Substitutions in a minibinder against a Vibrionaceae PTS system protein

The target is a PTS system protein from Vibrionaceae, possibly a single domain of it.

Target sequence: MNIVMITACPSGVANSILAAGLLEQAAAKLGWNAKVECQSSVIDSTPLSTSDIEQADLVVVASDVAIDLSRFAGKKLYQGAINEVIADSVAFLNSASEKAEVLAESEAKAAASSETKKIVAITACPTGVAHTFMAAEALEEEGKRRGHQIKVETRGSVGAKNQLTDQEIADADLVIIAADIEVPLDRFNGKKMYRTKTGPALKKTAEEMDKAFVEASVLSTLGH

Starting binder sequence: SLERRFFRKARRIFRVMRERFLENLRKLKSPEERREYIRLFIRDFRETLDYLIEQYEIIRRAQ

A model of the two together, with the target as the first chain:
Amino acid sequence: MNIVMITACPSGVANSILAAGLLEQAAAKLGWNAKVECQSSVIDSTPLSTSDIEQADLVVVASDVAIDLSRFAGKKLYQGAINEVIADSVAFLNSASEKAEVLAESEAKAAASSETKKIVAITACPTGVAHTFMAAEALEEEGKRRGHQIKVETRGSVGAKNQLTDQEIADADLVIIAADIEVPLDRFNGKKMYRTKTGPALKKTAEEMDKAFVEASVLSTLGH
Amino acid sequence: SLERRFFRKARRIFRVMRERFLENLRKLKSPEERREYIRLFIRDFRETLDYLIEQYEIIRRAQ
Repeated sequence: MNIVMITACPSGVANSILAAGLLEQAAAKLGWNAKVECQSSVIDSTPLSTSDIEQADLVVVASDVAIDLSRFAGKKLYQGAINEVIADSVAFLNSASEKAEVLAESEAKAAASSETKKIVAITACPTGVAHTFMAAEALEEEGKRRGHQIKVETRGSVGAKNQLTDQEIADADLVIIAADIEVPLDRFNGKKMYRTKTGPALKKTAEEMDKAFVEASVLSTLGH
Repeated sequence: SLERRFFRKARRIFRVMRERFLENLRKLKSPEERREYIRLFIRDFRETLDYLIEQYEIIRRAQ
């Protein structure tokens, strides 16, 4: 049996990596030919090829976040939580082979992001070095994974990199501020904004981006 | 391969940290400001190490 697998979790790091390893080991025990795409901000992941997907008898998704399923339309697909894999990866794969259902094209399209958004963000911490860089990369990777345009300005008490232009801010559909220090917000007046910290932006990037699209509100800095 | 990918990413993180630290430090002229920035960087470096060690332990357990 040829299978392809996707793992993803809100942090995109520990649990998705662990689940990928456990699923690979479980597939080997079952005698299945498996390829895994692990979606993580820490590990460079190689996407499944079109050929891998075409040859697959089963698609297995272990994810605690919404992922784009459009490339799996017409394939037998089973989706479950990361914790189910961690608890018993062999049982998870056996359940997948028994319970997988063909993903209808309408379901695949509904699960896919159909609209490109323009996101601008700031990441900021006292040094402007590690947390800003890592959080910025996490946000960029997640935005691109969702099919969005994203630019992230990184700031510290001393310097800034990749600074946003007035035009980029004006064109943005969403502003994300992931800051551990105060940053000037005046240039974002009138824009939908979501505020968080560098830690959550790095460790729970997908969750924070989901919240950003739902919870963002228009900034009013004067008199409010 | 997971381990190899992890160390490639970790090396890149530390390279960027070094480059940006030195660049920002050169912008500070006051001995007081430079000393405080160095203290903040040392804390940032330790926190980055702790984070990467934690992530490595998870990958190690997966083998």

Every structure and effect described here is a computed prediction, and none rests on a binding measurement.

1. What does L28I, in the binder's loop, do to the starting design? Result: Predicted binding is essentially unchanged. Leucine and isoleucine both rest against target V158, so this nonpolar contact seems to accept either shape. The starting design is kept.

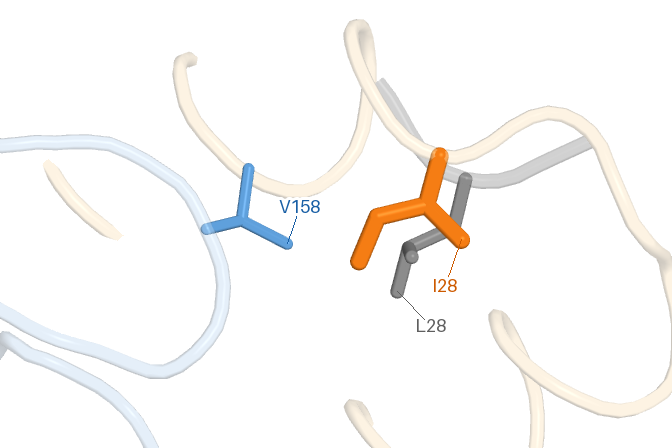
L28I beside target V158, with the old side chain in gray, the new one in orange and target residues in blue. These views use one predicted model apiece and draw its polar contacts as dashes; the text goes by what most predictions agree on, which may be fewer bonds.

2. How does the starting design respond to T48I and A62L, both in helix 2? Result: The pair is predicted to stabilize the complex. Binder T48 touches only target M134, whereas isoleucine also reaches A130 and H131. Binder L62 keeps alanine's contact with target L18 and adds I17 and a backbone hydrogen bond to Q25. Elsewhere, binder R5 gains a salt bridge to target E24, and binder D44 loses its hydrogen bond to target H131. Larger nonpolar side chains plausibly cover these hydrophobic patches better, though neither substitution can be credited alone. This mutant becomes the best design so far.

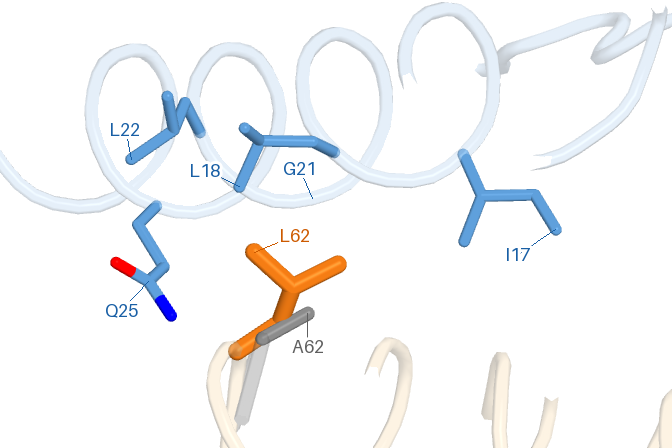
A62L with target I17, L18, G21, L22 and Q25.

3. What follows from L2E in helix 1 together with I48V in helix 2? Result: The mutant is predicted to bind far worse, and both substitutions are dropped. In the best design so far, binder L2 only grazes target I17, G21, E24 and I43, while binder I48 lies against target A130, H131 and M134. The mutant cannot be placed reliably, so its contacts are unknown. A negative charge near target E24 or reduced bulk at binder position 48 could be responsible.

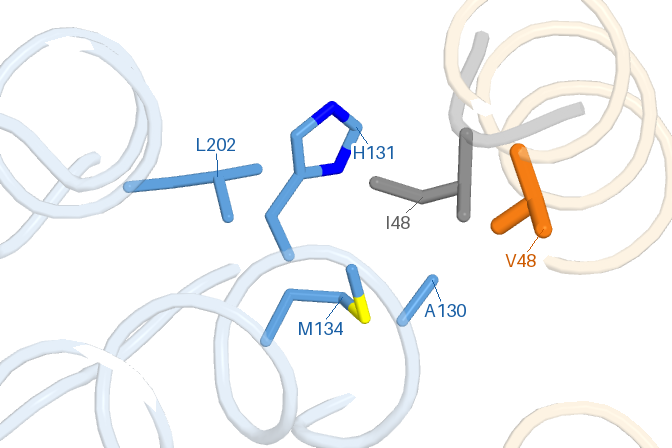
I48V, laid onto the earlier design's pose, with target A130, H131, M134 and L202.

4. What happens with K9E in helix 1 and Y51F in helix 2? Result: Predicted binding is weaker, so neither is kept. Binder K9 runs along target V42, I43 and D44 and forms a salt bridge with E137. Glutamate loses that bridge and the V42 contact, and brings a like charge close to target D44. Binder F51 retains target L202 and K203 but trades V42 for V13. Reversing a charge beside acidic residues is a plausible cause, although it is not tested separately.

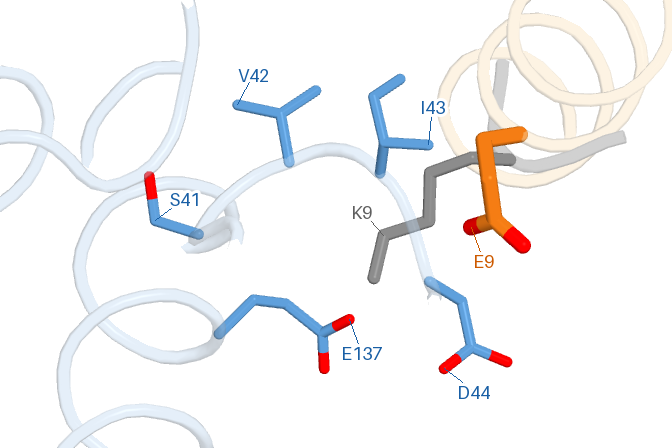
K9E with target S41, V42, I43, D44 and E137.

5. How do K9V in helix 1 and I59L in helix 2 affect the complex? Result: They are predicted to destabilize it greatly and are discarded. Binder V9 still meets target V42 and I43 but loses D44 and the salt bridge to E137. Binder L59 only brushes target I17, which isoleucine contacts more fully. Either loss may contribute.

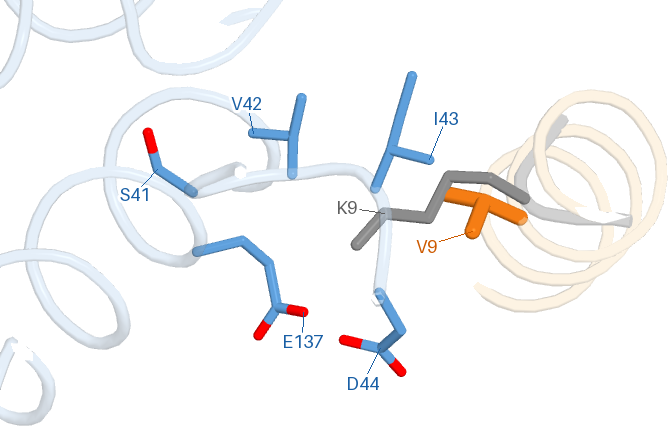
K9V with target S41, V42, I43, D44 and E137.

6. What is the effect of R8H in helix 1 combined with L28I in the loop? Result: Predicted binding stays about level, and the best design so far stands. Binder R8 forms a salt bridge with target D44, which the shorter, mostly uncharged histidine scarcely reaches. Binder I28 again preserves the contact with target V158. Since L28I is neutral alone, this salt bridge appears dispensable.

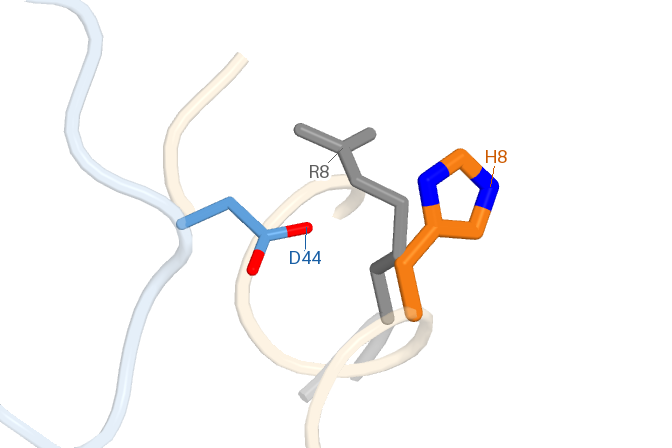
R8H beside target D44.

7. How does a mutant with R5V in helix 1 and L62V in helix 2 compare? Result: It is predicted to bind worse and is set aside. Binder R5 has a salt bridge to target E24 and a backbone hydrogen bond with target D44, while valine just contacts I43. Binder V62 keeps target I17 and L18 but loses the backbone hydrogen bond to Q25. Binder F6, R8 and K9 also shed contacts with the target's V42–D44 loop, suggesting a looser hold there. The two substitutions' shares cannot be separated.

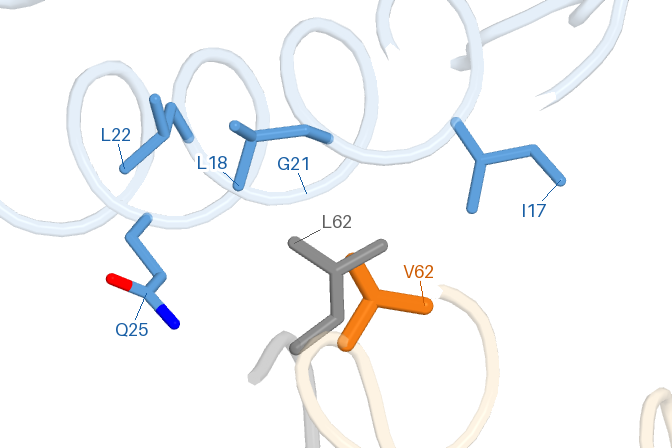
L62V with target I17, L18, G21, L22 and Q25.

8. What comes of R20I in helix 1 with Q55A in helix 2? Result: Predicted binding is stronger. Binder R20 contacts target V129, F133 and K161, whereas isoleucine keeps only V129. Binder A55 retains target V42 and gives up V13. Meanwhile binder F21 reaches target V129 and binder I58 reaches target L18. Removing long polar side chains from largely nonpolar surroundings may let the helices settle better, but the contacts do not show which substitution helps. This is now the best design so far.

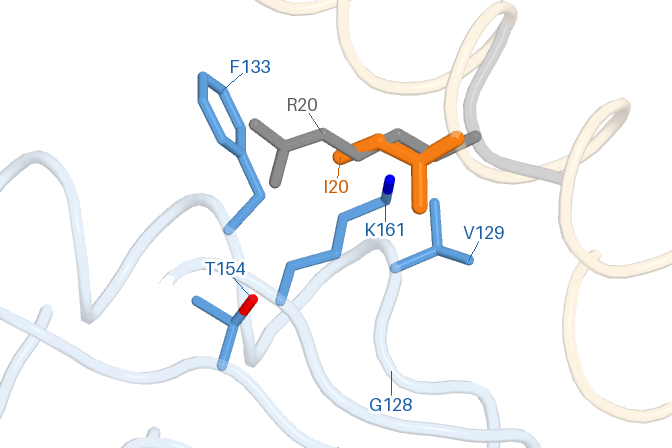
R20I with target G128, V129, F133, T154 and K161.

9. What if I20R in helix 1 and L62A in helix 2 restore the starting residues? Result: The mutant is predicted to bind about equally well and is not adopted. Binder R20 keeps target V129 and regains K161. Binder A62 loses target L22 but holds L18, G21 and the backbone hydrogen bond to Q25, to which binder Q63 now also bonds. Unless the reversions offset each other, this hints that T48I and Q55A matter more than their partners in the earlier gains.

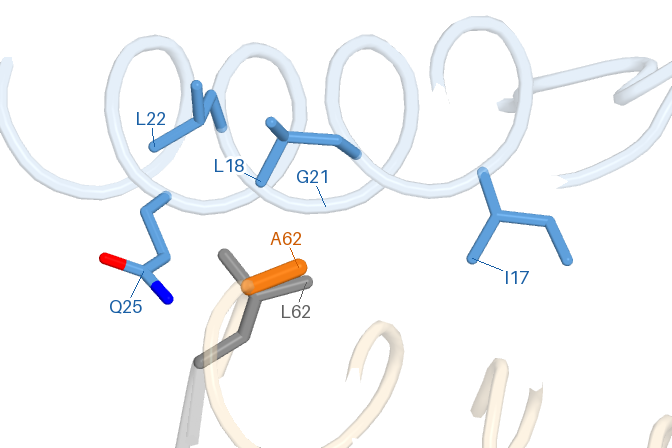
L62A with target I17, L18, G21, L22 and Q25.

10. What does L28I in the loop do alongside Y37F in helix 2? Result: Together they are predicted to stabilize the complex, and both are carried forward. Binder I28 keeps target V158. Binder F37 stays against target T127 but loses V158 and, lacking tyrosine's hydroxyl, the hydrogen bond to the T127 backbone. L28I is neutral in earlier backgrounds, making Y37F the likelier contributor. The hydroxyl may cost more to bury than its bond repays, though the contacts alone do not explain the gain.

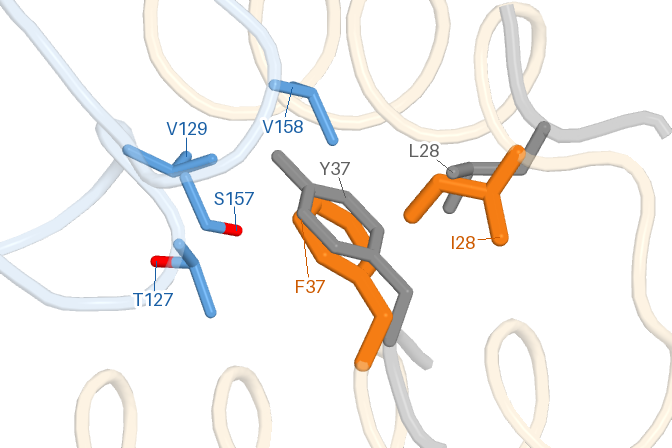
Y37F and L28I with target T127, V129, S157 and V158.

11. How does K9S, alone in helix 1, change binding? Result: Predicted binding is far weaker, so lysine stays. Binder K9 here spans target V42, I43 and D44 and forms a salt bridge with E141, while serine touches only I43. Binder Y51 also loses a hydrogen bond to target S41. This isolated change, consistent with the glutamate and valine mutants, suggests that the site needs both lysine's length along the loop and its positive tip.

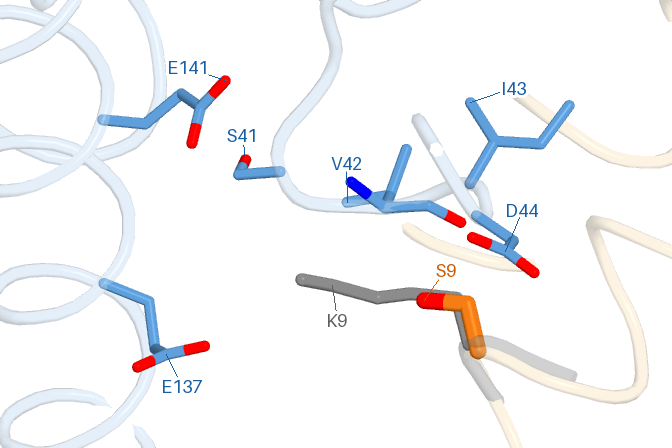
K9S with target S41, V42, I43, D44, E137 and E141.

12. What is the outcome of E23D in helix 1 plus D44E in helix 2 of the binder? Result: Predicted stability hardly moves, and neither is retained. Binder D23 preserves the salt bridge to target K161. Binder D44 contacts target H131, and the longer glutamate adds C125 and hydrogen bonds to T127. However, binder K27 ends up near the like-charged target K161, and binder M17 loses target F133, which may cancel any benefit.

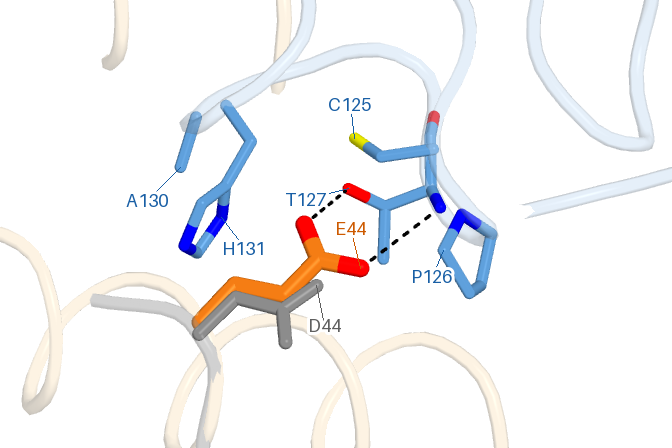
Binder D44E with target C125, P126, T127, A130 and H131.

13. How does Y51L in helix 2 fare? Result: The mutant is predicted to bind better and becomes the best design so far. Binder Y51 contacts target V13, V42, L202 and K203 and hydrogen bonds to S41, whereas leucine touches only K203. Binder R5 exchanges its links to target E24 and V36 for a further hydrogen bond to the target D44 backbone. The ring may crowd this junction, but the contacts offer no clear explanation.

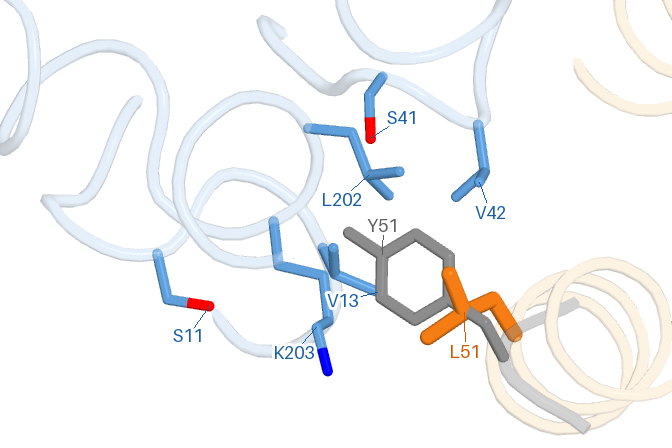
Y51L with target S11, V13, S41, V42, L202 and K203.

14. What do R5K and V16L, both in helix 1, do? Result: They are predicted to destabilize the complex and are not kept. Binder R5 hydrogen bonds to the backbone of target D44 and T46. Lysine keeps the main-chain bond with target D44 but replaces those other bonds with one to the V36 backbone. Binder L16, like valine, sits against target F133. Arginine's broad, hydrogen-donating tip may suit this loop better, though leucine's bulk could also be at fault.

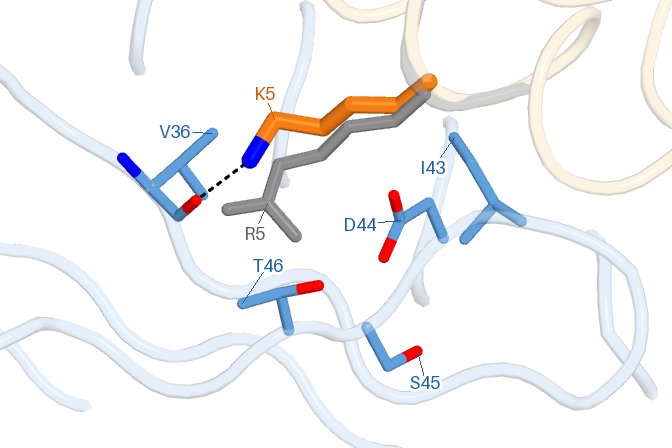
R5K with target V36, I43, D44, S45 and T46.

15. What does I58V in helix 2 change? Result: Predicted binding is much the same, and isoleucine stays. Binder V58 loses target A14 but keeps I17 and L18, so reaching A14 seems to matter little.

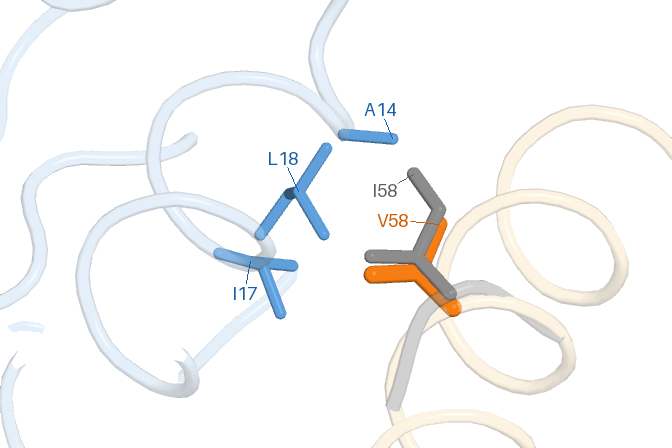
I58V with target A14, I17 and L18.

The best design overall is mutant 13, which carries R20I, L28I, Y37F, T48I, Y51L, Q55A and A62L. It is predicted to bind far better than the starting design, with a confidently modelled interface.

Final binder sequence: SLERRFFRKARRIFRVMREIFLENLRKIKSPEERREFIRLFIRDFREILDLLIEAYEIIRRLQ

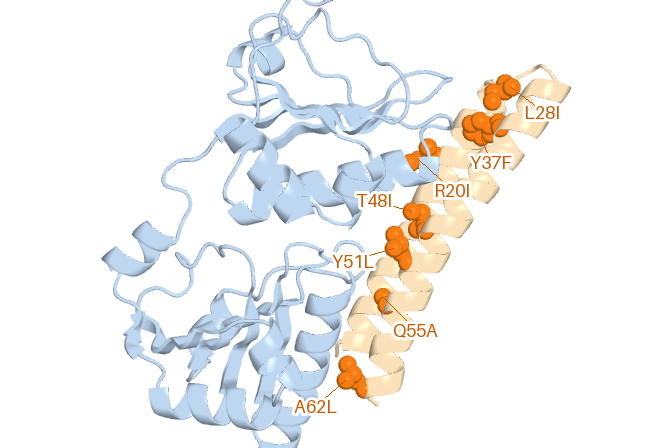
The final complex, with the target in pale blue, the binder in pale orange and the side chains that differ from the start as orange spheres.

For this target, the predictions most clearly favor a long, positive side chain at binder position 9, lying along target V42–D44 and pairing with E137 and E141. With less certainty, they favor arginine at binder position 5, bonded to the backbone of the same loop.

Much of the remaining interface is nonpolar. Binder I13, V16, M17, I20 and I48 cover target V129, A130, F133 and M134, while binder I58, I59 and L62 cover the target helix bearing I17 and L18. The predictions prefer leucine to tyrosine at binder position 51, and probably phenylalanine at 37, isoleucine at 48 and alanine at 55. Binder positions 8, 20, 23, 28, 44 and 58 appear to tolerate the alternatives tried.

The predictions argue against short or acidic residues at binder position 9, against replacing binder R5, and against combining L2E with I48V. They also caution against judging a substitution by its contacts alone, since predicted binding can improve while a hydrogen bond is lost.